User: The target is a bacterial Hpt domain-containing protein: MIPQNQPGPLRISIDPDLRDLIPGFLQNRRLDIQALQEAVVVGNFDTIRTVGHRMRGDGGGYGFHMISEIGHALETAALQKNSQEITVRVQELTTYLGRIEVVYE

The starting nanobody, numbered sequentially along its chain: QVQLQESGGGLVQAGGSLRLSCAASGNIDDDDDMGWYRQAPGKEREFVAAIFSNGNTYYADSVKGRFTISRDNAKNTVYLQMNSLKPEDTAVYYCASVGRGYWGQGTQVTVSS

The predicted pose of the binder on its target:
């Protein structure tokens, strides 16, 4: 088999028991992006820390380990009031959500 | 790290109501996504209802309008209010901390005609 060299969707294997919850979980992450974008503009780091903490906890349990990592980075950046890092991580989340393809195994 | 204990199951006539509780203990985070699943004998476990950390709720089509999930963070407890029960609702009901992968031991609900 010849390896695929082109960029493709990021395939994420999820427990079939979670199938019914995945659309809602991912939509909540899209709402988080909006909330984070607004919060960074006005300097509301408490909101960013809270959203990041929630993402950190939830991502791994569903099997979206990158979401958990981004949540941790957002929480840390919010404690440091590092708006530039927050903006980078919000873009990373946006890109990740646009690339994933969920499979149930 | 987290223990989930369901209660409130029992025998009820069709058309009746039950309220299930899921008490969480251990290292509990009010931010957990929580859900109810059920499993009837000889069938695969199926999703019933969920309450996400942001408060949004989601229901399986088979229970919409009859069941309501709610959360009381002061009590670390999630509830499932089950109204207009039908014999096909008979199952063991399991509480889950979905974001953390924890499951309760289950509580039996039996709906007689």

Advisor: All structures and binding effects here are computed rather than measured.

User: Characterise the binding outcome of Y58M.

Advisor: Improved binding is predicted. The binder's Tyr58, in CDR2, only grazes target Asp20, whereas methionine rests against it, perhaps because a flexible chain fits more easily. This becomes the reference.

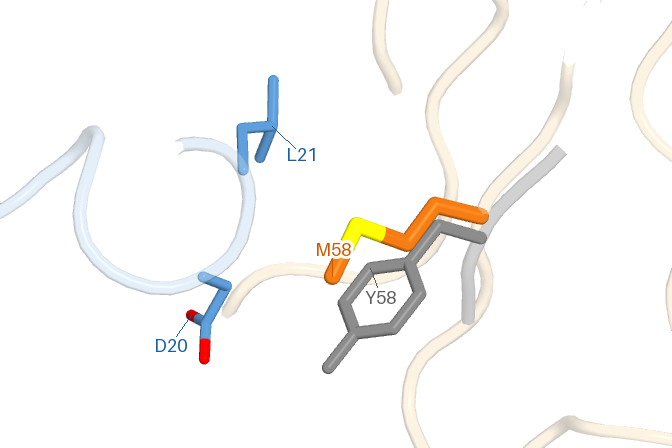
Y58M beside Asp20 and Leu21, with the old side chain gray, the new one orange and target residues blue. Each close-up shows one of several predicted models, with close polar atoms joined by dashes; the description keeps to bonds found in a majority of the models.

User: Would the binder bind better or worse after D33E?

Advisor: Far worse, by prediction. The binder's Asp33, in CDR1, lies against target Tyr62 and hydrogen-bonds to it, despite the like charge of target Asp58 nearby. Glutamate yields no reliable binding arrangement, suggesting that length matters here.

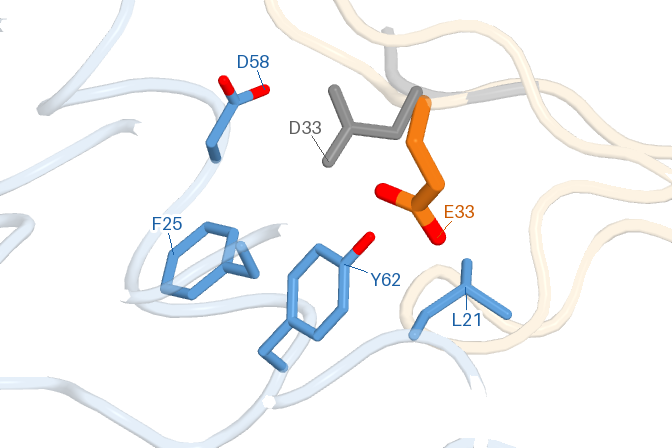
D33E overlaid on the earlier pose, near target Asp58 and Tyr62.

User: Assuming the M58F variant were built, would it beat the reference?

Advisor: Probably not; it is expected to fall short. Both side chains touch target Asp20, so the contacts don't explain the loss, though methionine has now outdone two aromatic rings.

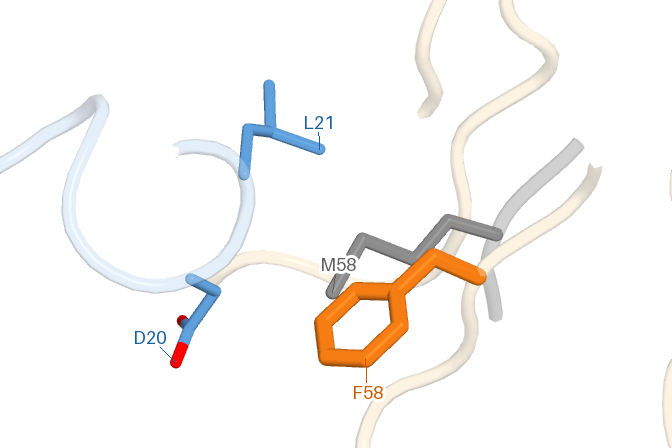
M58F beside target Asp20 and Leu21.

User: What does F52I do to affinity?

Advisor: It sharply reduces predicted affinity. The binder's Phe52, in CDR2, covers target Leu21, Gly24 and Phe25. With isoleucine the complex becomes uncertain, possibly because a smaller, branched chain covers that patch poorly.

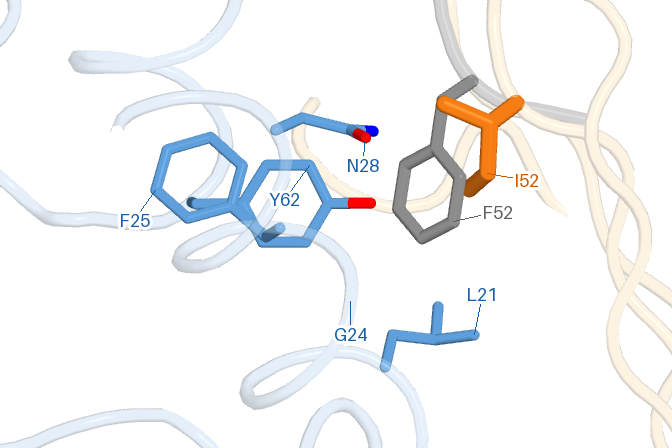
F52I near target Leu21, Gly24 and Phe25.

User: Should N54F go into the affinity-maturation round?

Advisor: No; it is predicted to undermine binding badly. The binder's Asn54, in CDR2, hydrogen-bonds to target Asn28. Phenylalanine's side chain cannot make that bond, and no dependable pose emerges.

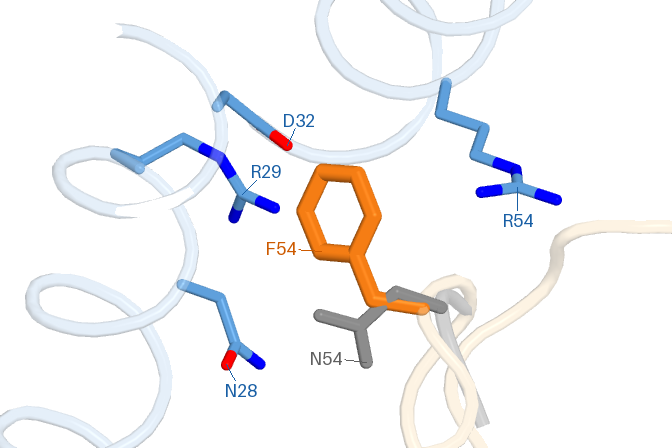
N54F overlaid on the earlier pose, near target Asn28, Asp32 and Arg54.

User: Characterise the outcome of D32Y+F52S+S53Q.

Advisor: Severely impaired binding is predicted. The binder sheds a possible repulsion between its Asp32 and target Asp58, but also replaces the Phe52 ring and Ser53, which hydrogen-bonds to that aspartate. The pose is unresolved, and no single edit can be blamed.

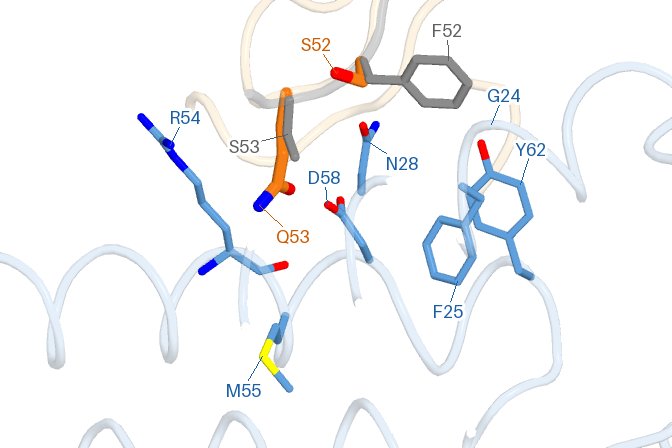
F52S and S53Q overlaid on the earlier pose, near target Phe25, Arg54 and Asp58.

User: Better or worse after F52L?

Advisor: Much worse, the predictions say. Leucine is hydrophobic too, yet gives no trustworthy pose. This reference seems to depend on the ring's broad contact with target Leu21, Gly24 and Phe25.

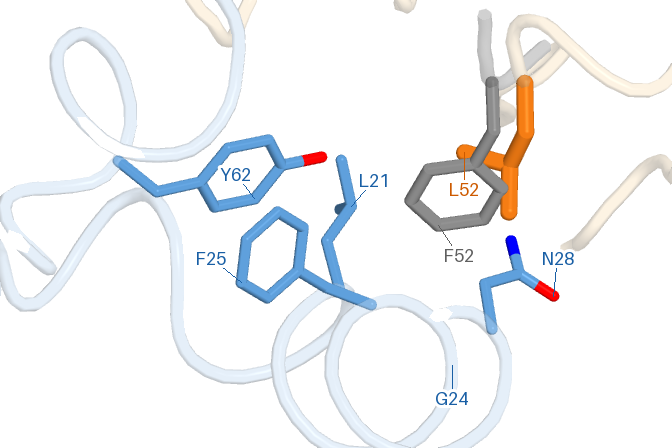
F52L near target Leu21, Gly24 and Phe25.

User: Would a D33P+A50P+F52V variant beat the reference?

Advisor: Probably not; it is expected to fall far short. The binder gives up Asp33's bond to target Tyr62 and alters Ala50 and Phe52, both touching target Leu21. No clear complex emerges. The prolines might also strain the backbone, but the effects cannot be separated.

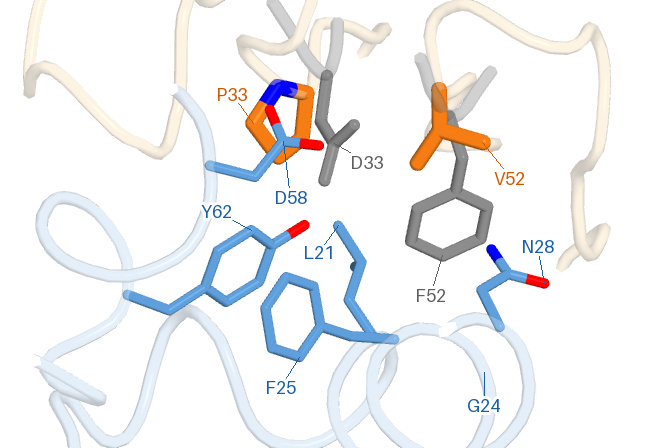
F52V and D33P overlaid on the earlier pose, near target Leu21, Phe25 and Tyr62.

User: What does D33A do to affinity?

Advisor: It greatly reduces predicted affinity, leaving the binder's placement uncertain. Alanine removes the like charge near target Asp58 but also the hydrogen bond to target Tyr62, which seems to matter more.

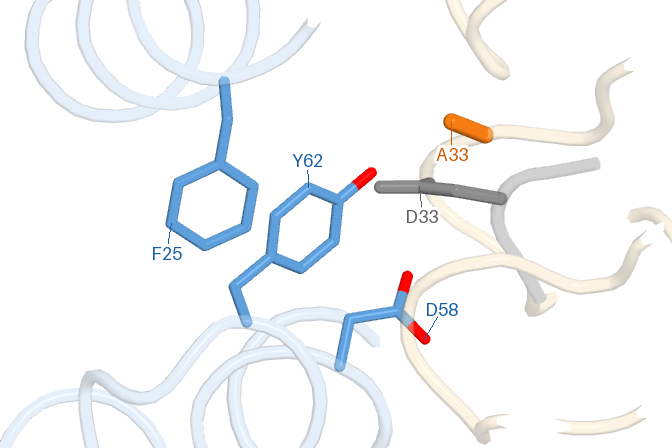
D33A near target Phe25, Asp58 and Tyr62.

User: Should N54Y go into the maturation round?

Advisor: Yes; it boosts predicted binding and becomes the reference. In place of asparagine's bond to target Asn28, tyrosine lies along target Asn28, Leu31 and Asp32 and hydrogen-bonds to target Asp32 and Arg54. Since phenylalanine fared so badly, the hydroxyl probably makes the difference.

Elsewhere, the binder's Asp31 gains a salt bridge to target Arg54 and its Arg100 bonds to the target's Gly57 backbone, while its Ser53 trades the bond to target Asp58 for contact with that arginine.

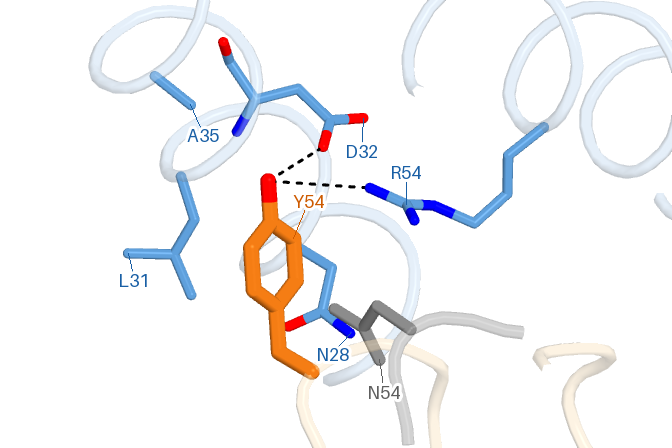
N54Y among target Asn28, Leu31, Asp32 and Arg54.

User: Characterise the outcome of D29E.

Advisor: Essentially unchanged binding is predicted, so the reference stays. The binder's Asp29, in CDR1, just brushes target His53, and the longer glutamate hydrogen-bonds to it. However, binder Asp31 loses its salt bridge to target Arg54, which may cancel the gain.

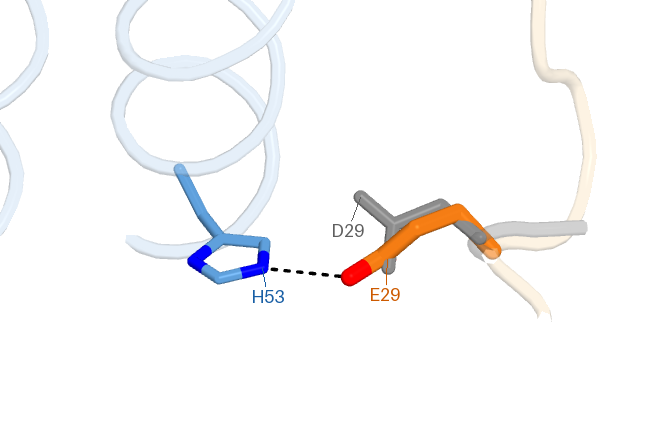
D29E beside target His53.

User: Better or worse after V98L?

Advisor: Worse, as modelled. The binder's Val98, in CDR3, touches target Leu21 and Tyr62, but leucine keeps only Leu21. Binder Ala50 also loses target Leu21, and Phe52 loses target Phe25, suggesting that the extra bulk disturbs a snug fit.

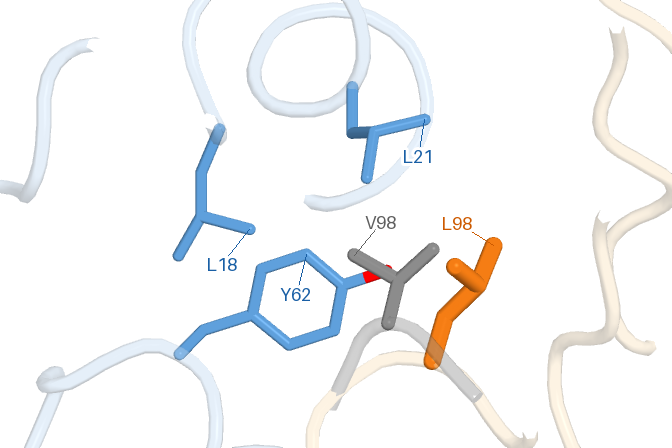
V98L near target Leu18, Leu21 and Tyr62.

User: Would a G99P variant beat the reference?

Advisor: Most likely, yes; it is predicted to bind better and takes over as the reference. The binder's Gly99, in CDR3, hardly reaches target Gly61 and Tyr62. Proline sits against both and may stiffen the loop. Binder Met58 also gains contact with target Pro23, while Arg100 stops resting on target Gly57.

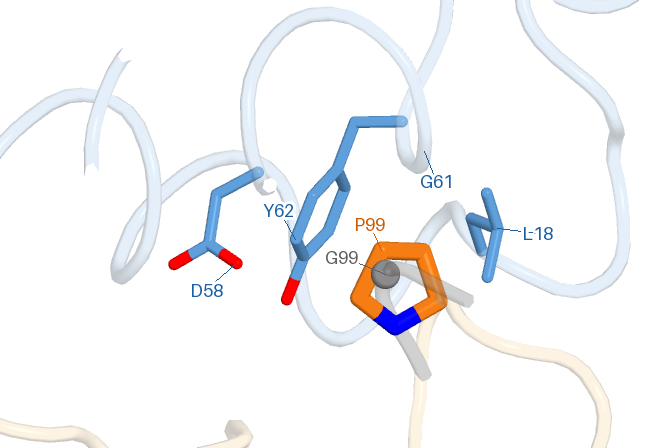
G99P beside target Gly61 and Tyr62.

User: What does F52H do to affinity?

Advisor: It reduces predicted affinity steeply. In this reference, binder Phe52 touches target Leu21 and Gly24, and histidine keeps only Gly24. The binder shifts, and its Tyr54 stops lying against target Asp32. A polar ring may suit this hydrophobic patch poorly.

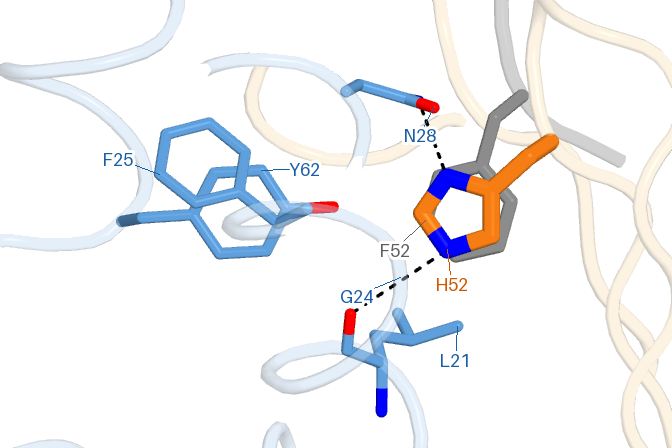
F52H near target Leu21, Gly24 and Phe25.

User: Should D31E+D33W+F52T go into the maturation round?

Advisor: No; predicted binding collapses, with no credible pose. The binder's Asp31 pairs with target Arg54, its Asp33 bonds to target Tyr62, and its Phe52 covers target Leu21 and Gly24. All three change at once, so their shares are unknown.

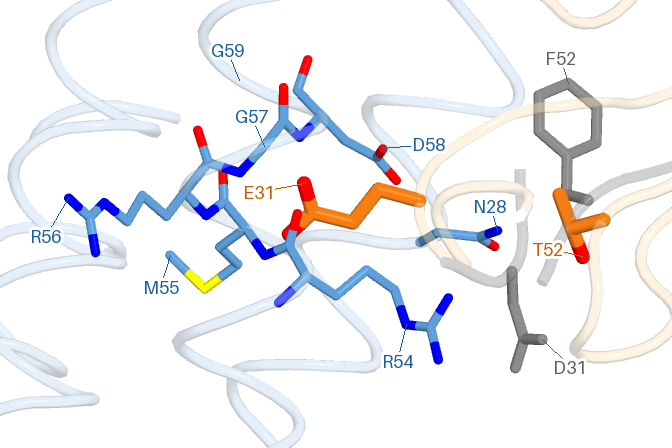
D31E and F52T overlaid on the earlier pose, near target Asn28, Arg54 and Asp58.

User: Characterise the outcome of D29E+F52L+G101R.

Advisor: Improved binding is predicted, and all three edits enter the reference. Binder positions 29 and 101 previously had no stable contacts. Now Glu29 hydrogen-bonds to target His53, and Arg101, in CDR3, makes a salt bridge with target Asp15 and bonds to the target's Gly61 backbone.

Binder Leu52 keeps only target Gly24, but Met58 leaves target Pro23 for Leu21 and Gly24, perhaps compensating. The binder's Asp30 backbone also bonds to target Arg54. On earlier references, D29E alone was neutral and F52L alone very damaging, so context evidently matters. Arg101 is a plausible contributor, but no variant isolates it.

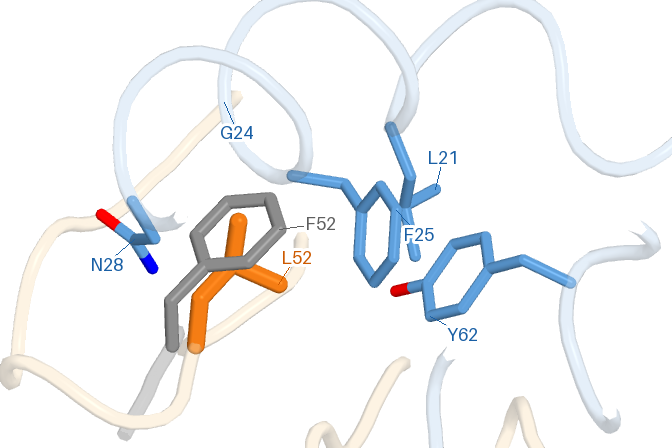
F52L near target Leu21, Gly24 and Phe25.

User: Better or worse after D33G?

Advisor: Far worse, by prediction. Glycine loses the binder's hold on target Tyr62, and the pose moves. Binder Glu29 lets go of target His53, and binder Asp30 and Asp32 lose their links to target Arg54. Asp33 thus seems to position much of CDR1.

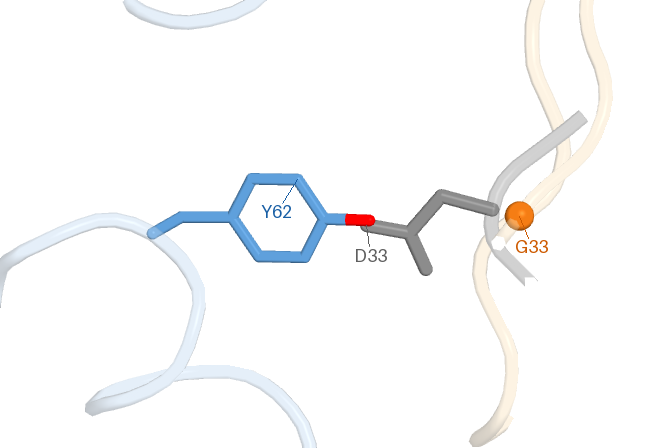
D33G near target Tyr62, with the old binder overlaid on the new pose.

User: Which design is best overall?

Advisor: The one carrying D29E+F52L+N54Y+Y58M+G99P+G101R, with a confidently modelled interface and far better predicted binding than the start. Its sequence is: QVQLQESGGGLVQAGGSLRLSCAASGNIEDDDDMGWYRQAPGKEREFVAAILSYGNTMYADSVKGRFTISRDNAKNTVYLQMNSLKPEDTAVYYCASVPRRYWGQGTQVTVSS

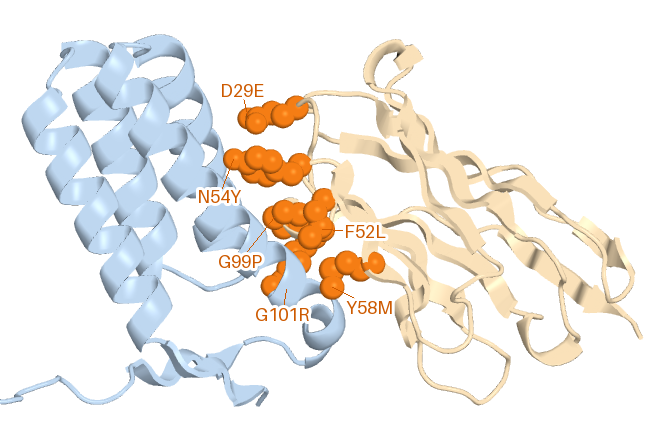
The final complex, with the target pale blue, the binder pale orange and side chains that differ from the start as orange spheres.

User: What does this target want from a binder?

Advisor: The predictions favor hydrophobic cover over the target's Leu21 and Gly24, supplied by binder Phe47, Ala50, Leu52, Met58 and Val98. Target Tyr62 is best met by a short hydrogen-bonding aspartate at binder position 33, with compact Val98 and Pro99 alongside. At binder position 54, they favor a ring with a hydroxyl, reaching target Asn28, Leu31 and Asp32.

Complementary polar groups surround this core, though their individual value is less certain. Acidic CDR1 residues meet target His53 and Arg54, and binder Arg101 pairs with target Asp15. Framework Tyr37 and Arg45, never edited, hold target Asp17.

The predictions argue against replacing binder Asp33, enlarging Val98, or putting phenylalanine at 54 or 58. At binder position 52, phenylalanine is the safer choice: every lone replacement fares much worse, and leucine is favored only in the final combination.